Client: How can a nanobody cover a largely helical surface that mixes greasy side chains with histidines and acids? My target is the nucleotidyltransferase substrate binding protein from Megasphaera.

Target sequence: MKTIDLFSQGLNDFSSLQKEDLSNVFILHGIVHWFMDEFDLGQQVFRDYLSESNPSLAISLTPKELILDAYERHLFVDESVWLSMLKDRYRPDCTEPVEEKVQRITRYYVPAFESMIEALEN

Starting nanobody: QVQLVESGGGLVQAGGSLRLSCAASGYGFKIIVMGWFRQAPGKEREGVAAMIISNDIPLYADSVKGRFTISRDKGKNTVYLQMDSLKPEDTATYYCAAFVRSIGGTYYLQWGQGTQVTVSS

Co-folded model of the target and the binder:
């Protein structure tokens, strides 16, 4: 199963999570973990695309460099949102209330994931 | 598929203690959050304590902070709830719950069967 297919399935799974009671601490932390997994899959999608033309580069790029390369290749739309995701994935603010993080995921990160899928279909 | 089995409930006098345990069994899953909910008759189910498995951070409802302690056995999918200084208002059915990810990527919330805790005056 291709990485893009796993990524798309993750977005479908998120729709089911949104139907749950968001005051439930299990769901909130589950969504944060879902985001981390989904972001990692997105990064792997970018790495897979680069590997088709330049396998050596695909192996050597840092997560940030990979996002910037993927943006230049038009694999996704909103560079600043993906860089914000990178910060949340690798340098999360442990003092931030989980509710605010989930709100950011729901309002900004999920639409950016959907935009990536649309960009890759073109 | 995950199965959750609670144990340790019972009848105890106010001021007493109980320890609940919940064992997760099965294969093909990764537990993200595991913990305890409770439901008293005529009330909504409420969260009591949870453990974020990746970093062992415990979370508590305000009503149980300082009295209840959640812990887990590293290397096993088992969580414990030490309940001290029990009050009659802690009387409820206590449910183990786990937020899991299957190997296929599906996320779901799994519930145990529940165990009764009754605190007498």
């Amino acid at each position: 199963m291709k990485t893009i297919d796993l990524f798309s399935q993750g977005l479908n799974d998120f729709s089911s999570l949104q139907k749950e009671d968001l005051s439930n601490v299990f769901i909130l932390h589950g969504i944060v973990h879902w985001f981390m997994d989904e972001f990692d899959l997105g990064q792997q999608v970018f790495r897979d695309y680069l590997s088709e033309s330049n396998p050596s580069l695909a192996i050597s790029l840092t997560p940030k460099e990979l996002i910037l390369d993927a943006y230049e290749r038009h694999l996704f739309v909103d560079e600043s949102v993906w860089l914000s995701m990178l910060k949340d994935r690798y340098r999360p603010d442990c003092t931030e209330p989980v509710e605010e993080k989930v709100q950011r995921i729901t309002r900004y990160y999920v639409p950016a994931f959907e935009s990536m899928i649309e960009a890759l279909e073109n | 598929q995950v199965q959750l089995v609670e144990s340790g409930g019972g009848l105890v006098q106010a001021g007493g203690s109980l320890r609940l345990s919940c064992a997760a069994s099965g294969y093909g899953f990764k537990i993200i959050v595991m913990g305890w909910f409770r439901q008293a008759p005529g009330k909504e189910r409420e969260g009591v304590a949870a453990m974020i498995i990746s970093n062992d951070i415990p979370l508590y409802a305000d009503s149980v902070k300082g009295r209840f302690t959640i812990s887990r056995d590293k290397g096993k999918n088992t969580v414990y709830l030490q309940m001290d200084s029990l009050k009659p208002e802690d009387t409820a059915t206590y449910y183990c719950a786990a937020f899991v990810r299957s190997i296929g990527g599906t996320y779901y919330l799994q519930w145990g069967q529940g165990t009764q805790v009754t605190v007498s005056s």

Consultant: It must bury nonpolar surface without leaving charges unpartnered. Every effect I describe rests on a computed assessment of a predicted structure, with nothing measured. Numbering is sequential along each chain, not an antibody scheme.

Client: What does p.Ser54Asp/p.Thr106Arg do to the binder?

Consultant: Predicted binding is stronger, making this the working design. In CDR2, Asp54 hydrogen-bonds to target His33, where serine has no steady partner. In CDR3, Arg106 turns threonine's faint contact with target Asp13 into a salt bridge. Either replacement could be responsible.

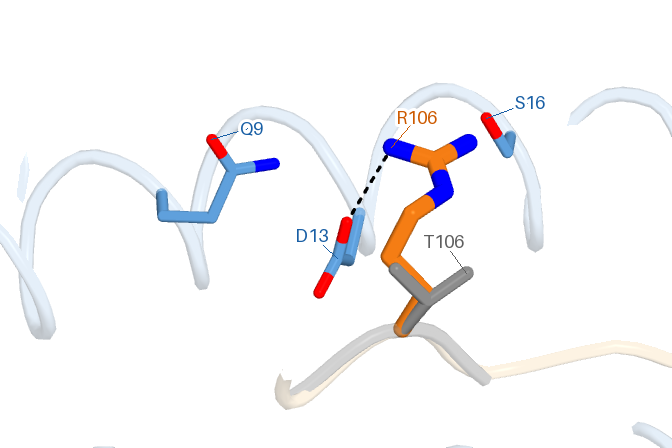
Replacement p.Thr106Arg, with the old side chain gray, the new orange, and target Gln9, Asp13 and Ser16 blue. Throughout, dashed lines are the polar contacts of just the one model drawn; a bond that most other predictions lack is treated as absent in the text.

Client: And p.Ala98Met/p.Tyr107Glu, both in CDR3?

Consultant: The modelled interface deteriorates, and the binder cannot be placed reliably. Ala98 only grazes target Phe26, whereas Tyr107 lies against target Leu17 and Trp34 and hydrogen-bonds to Asp37. Glutamate might repel that acid, though methionine may also contribute.

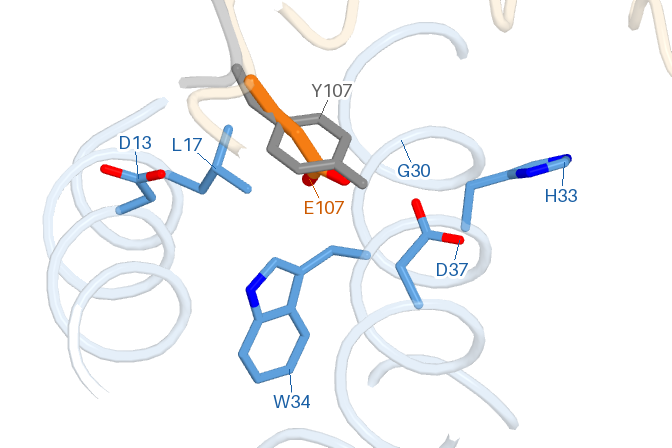
Replacement p.Tyr107Glu near target Leu17, Trp34 and Asp37.

Client: What about p.Asp54Tyr/p.Arg101Leu?

Consultant: Predicted affinity holds about level, so the working design stays. Tyr54 trades the hydrogen bond for packing against target His33 and Met36, while CDR3's Leu101 gives up arginine's salt bridge to target Asp37. A gain and a loss may cancel.

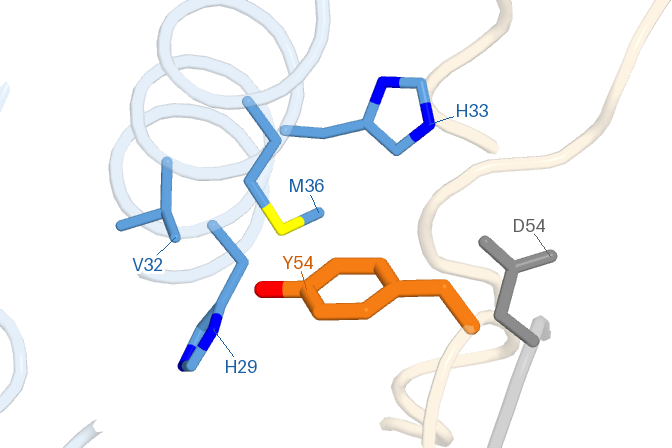
Replacement p.Asp54Tyr with target His29, Val32, His33 and Met36.

Client: How does p.Phe99Pro/p.Arg101Glu fare?

Consultant: Predicted binding is far weaker, with no trustworthy placement. Proline removes a CDR3 ring that meets target Leu17, Phe26, Ile27 and Gly30, and glutamate reverses the charge facing target Asp37. Both are plausible causes.

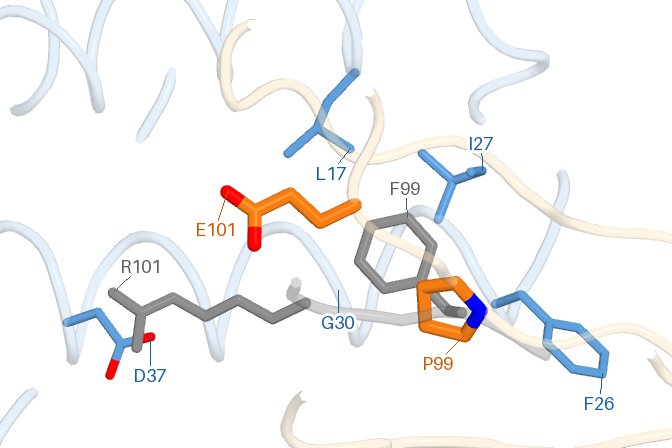
Variant p.Phe99Pro/p.Arg101Glu laid onto the earlier pose, with target Leu17, Phe26, Ile27, Gly30 and Asp37.

Client: And p.Ile52His alone?

Consultant: It is predicted to be harmful. Ile52 in CDR2 rests against target His29. A polar ring may suit that spot poorly, but the variant's position is too uncertain to tell.

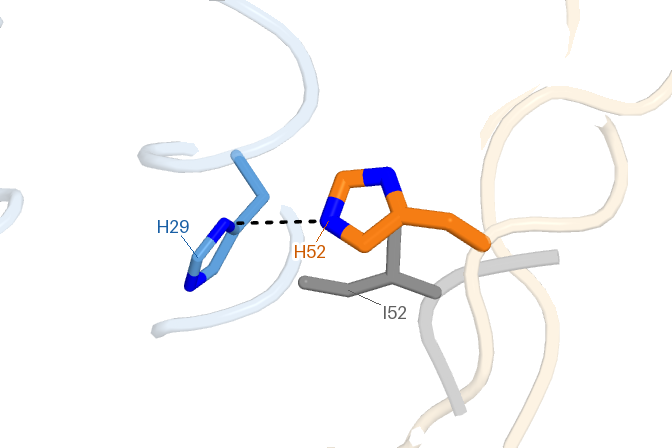
Replacement p.Ile52His beside target His29.

Client: What happens with p.Asp54Ser/p.Leu59Val?

Consultant: The pair is predicted to be harmless, but is not kept. Ser54 loses the hydrogen bond to target His33, suggesting that bond matters little, and CDR2 position 59 switches its contact from target His29 to Val25.

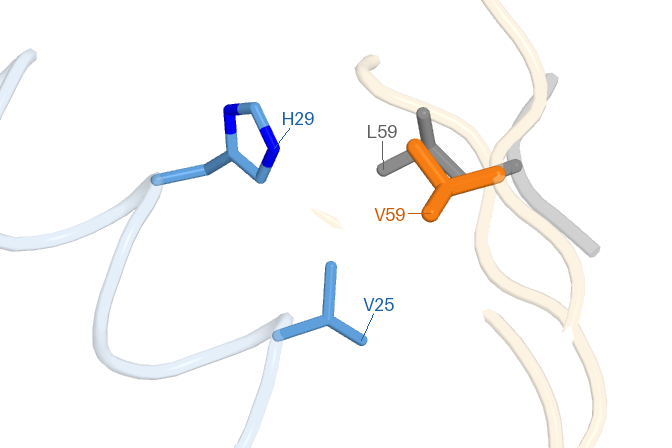
Replacement p.Leu59Val with target Val25 and His29.

Client: And p.Ile52Val/p.Asp54Tyr?

Consultant: Predicted affinity rises, and both are carried forward. The smaller Val52 still meets target His29. Tyr54 replaces aspartate's hydrogen bond to target His33 with one to His29, and spreads over His29, Val32, His33 and Met36. Broader coverage may help, though neither replacement is isolated.

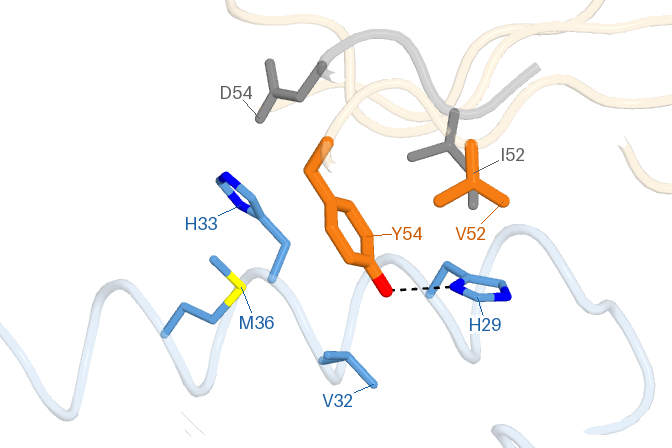
Variant p.Ile52Val/p.Asp54Tyr with target His29, Val32, His33 and Met36.

Client: What of p.Ala97Trp/p.Gly105Asp in CDR3?

Consultant: The modelled interface improves greatly, so both join the working design. Trp97 keeps alanine's contact with target Phe26 and reaches Ile27, plausibly burying more nonpolar surface. Asp105, like glycine, only brushes target Asp13. Other contacts rearrange, with binder Tyr54 losing its hydrogen bond, and the credit cannot be divided.

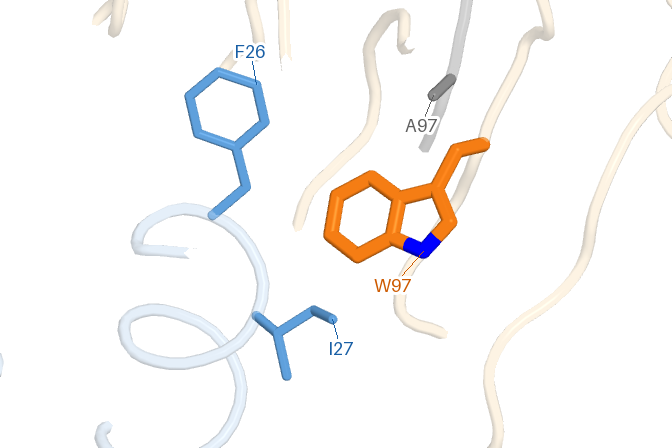
Replacement p.Ala97Trp beside target Phe26 and Ile27.

Client: How about p.Ile32Leu/p.Phe99Leu?

Consultant: Predicted affinity falls sharply, leaving no dependable arrangement. Ile32 in CDR1 contacts target His33, and Phe99 now meets target Leu17, Ile27, Gly30 and Ile31. Leucine is also nonpolar, so shape probably matters at one or both positions.

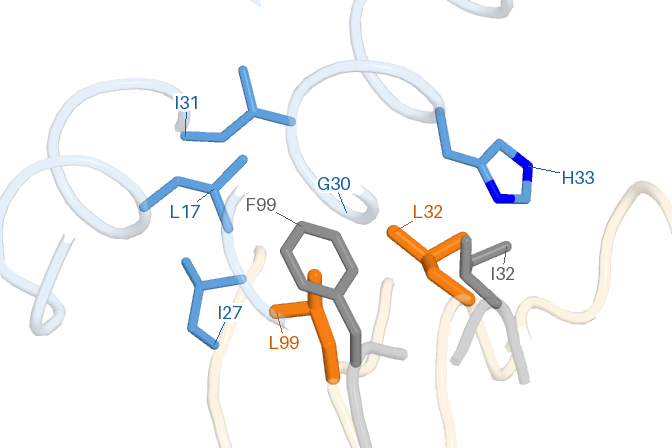
Variant p.Ile32Leu/p.Phe99Leu with target Leu17, Ile27, Gly30, Ile31 and His33.

Client: And p.Tyr107Asn?

Consultant: Predicted binding is much weaker. Tyr107 lies against target Asp13, Trp34 and Asp37, hydrogen-bonding to both acids. Asparagine holds no lasting contact and the binder shifts, suggesting that the ring anchors this loop.

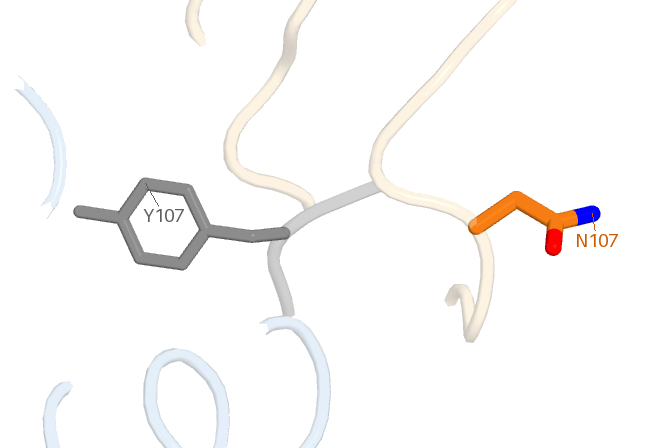
Replacement p.Tyr107Asn, with the old binder laid onto the new pose and no target residue close enough to draw.

Client: What about the combination p.Tyr54Thr/p.Tyr107Asn?

Consultant: The modelled interface deteriorates. Asn107 again lacks a steady partner, the binder moves, and Thr54 merely skims target His33 where tyrosine covers His33 and Met36. The contacts do not explain why the drop is smaller than with asparagine alone.

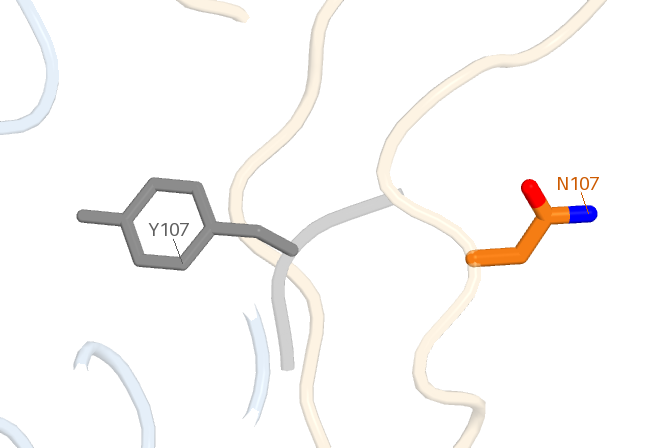
Replacement p.Tyr107Asn in this pair, with the old binder laid onto the new pose and no target residue within drawing range.

Client: And p.Tyr107Phe?

Consultant: Predicted affinity is essentially unchanged, and tyrosine stays. Phenylalanine preserves the packing and the backbone hydrogen bond to target Asp13, losing only the bond to Asp37. The hydroxyl appears dispensable.

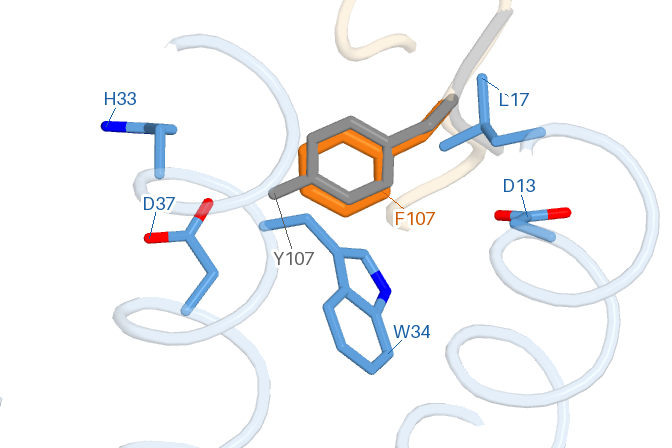
Replacement p.Tyr107Phe near target Asp13, Trp34 and Asp37.

Client: And p.Tyr107Trp?

Consultant: Predicted binding is far stronger, and Trp107 is adopted. It retains the backbone bond to target Asp13 and lies across His33, Trp34 and Asp37. Nearby, binder Gly104 gains a backbone hydrogen bond to target Gln9, and binder Asp105 reaches target Leu6. The larger ring seems to seat the whole loop better.

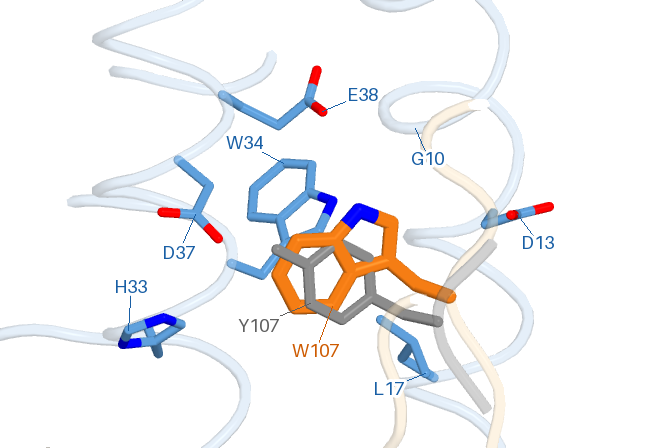
Replacement p.Tyr107Trp near target Asp13, His33, Trp34 and Asp37.

Client: What does p.Asp105Val do?

Consultant: Predicted affinity falls. Asp105 now contacts target Leu6 and Leu41 and hydrogen-bonds to Gly10 through both backbone and side chain. Valine keeps only the Leu6 contact. Those interactions apparently outweigh aspartate's closeness to the like charge of target Glu38.

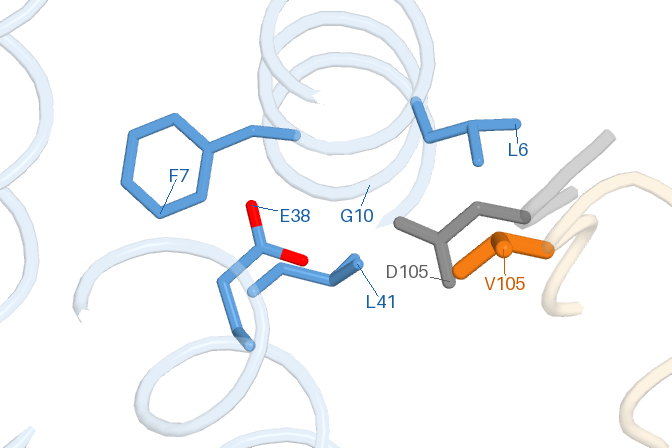
Replacement p.Asp105Val near target Leu6, Gly10, Glu38 and Leu41.

Client: How does p.Ala50Phe/p.Leu109Asn compare?

Consultant: It is predicted to be very harmful. Phe50 in CDR2 meets target Phe26 as alanine does, but Asn109 in CDR3 loses leucine's contacts with target Leu17, Glu20 and Ile27, and the binder shifts. Crowding, lost nonpolar contact or both could explain it.

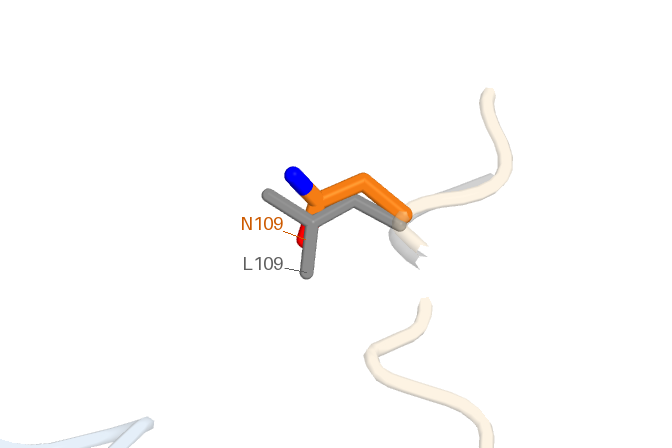
Replacement p.Leu109Asn, with the old binder laid onto the new pose and no target residue near enough to show.

Client: And p.Tyr54Arg/p.Gly104Asn?

Consultant: Predicted binding is weaker. Arg54 gains a hydrogen bond to target His33 and a salt bridge to Asp37, but leaves Met36. Asn104 loses glycine's backbone bond to target Gln9, perhaps because CDR3 needs flexibility there. Either replacement could carry the cost.

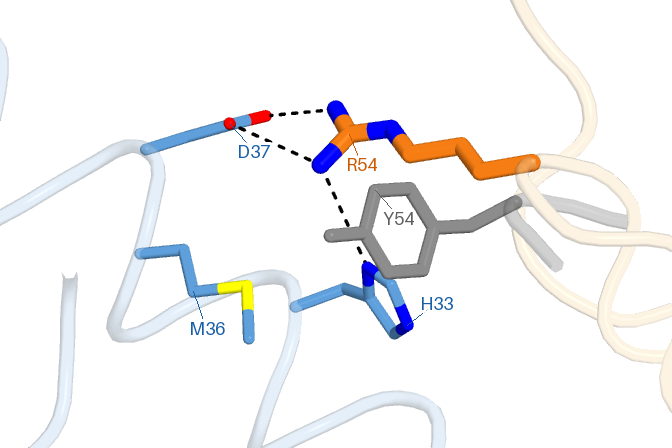
Replacement p.Tyr54Arg with target His33, Met36 and Asp37.

Client: What about p.Arg106Thr?

Consultant: The modelled interface deteriorates severely. Arg106 rests against target Gln9 and forms a salt bridge with Asp13, while threonine scarcely reaches either. Binder Gly104 also loses its bond. This reversion isolates arginine's value, which probably comes from both charge and reach.

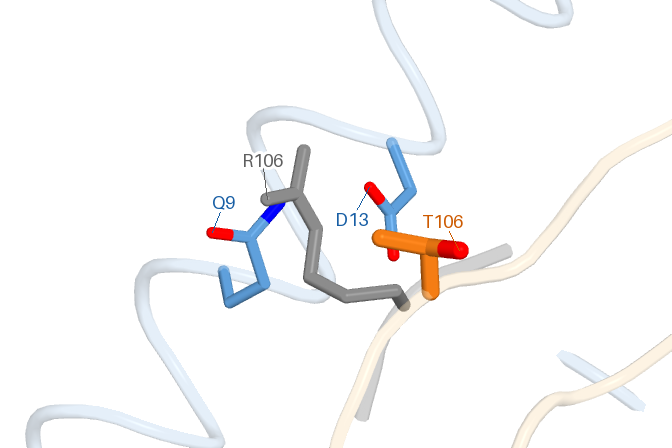
Replacement p.Arg106Thr with target Gln9 and Asp13.

Client: Which design comes out best?

Consultant: The one carrying p.Ile52Val/p.Ser54Tyr/p.Ala97Trp/p.Gly105Asp/p.Thr106Arg/p.Tyr107Trp. Its interface is confidently modelled, and predicted binding is far stronger than at the start.

Final sequence: QVQLVESGGGLVQAGGSLRLSCAASGYGFKIIVMGWFRQAPGKEREGVAAMVIYNDIPLYADSVKGRFTISRDKGKNTVYLQMDSLKPEDTATYYCWAFVRSIGDRWYLQWGQGTQVTVSS

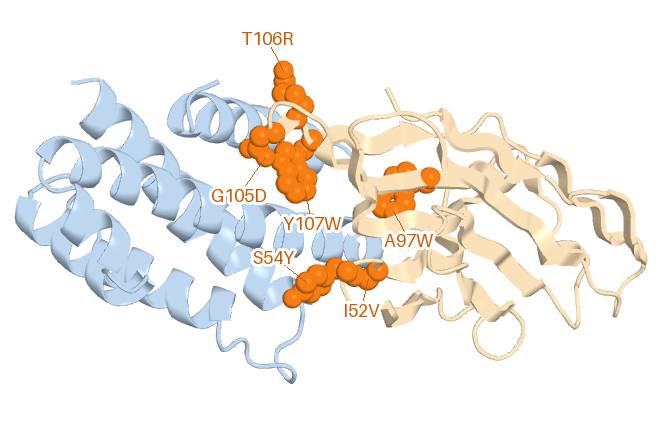
The whole final complex, target pale blue and binder pale orange, with side chains that differ from the start as orange spheres.

Client: So what does this target want from a binder?

Consultant: The predictions most clearly favor a CDR3 with tryptophan at 107 against target His33, Trp34 and Asp37, arginine at 106 for target Asp13, and aspartate at 105 for the backbone of target Gly10. A nonpolar side chain at binder position 52 suits target His29.

Paired replacements suggest, less certainly, keeping binder Trp97, Phe99 and Leu109 over the target's Leu17, Phe26 and Ile27 patch, and binder Tyr54 over target His33 and Met36. The same caution applies to keeping binder Ala50 and Gly104 small and Arg101 positive.

They disfavor asparagine at binder position 107, threonine at 106, valine at 105 and histidine at 52, and probably acids facing target Asp37.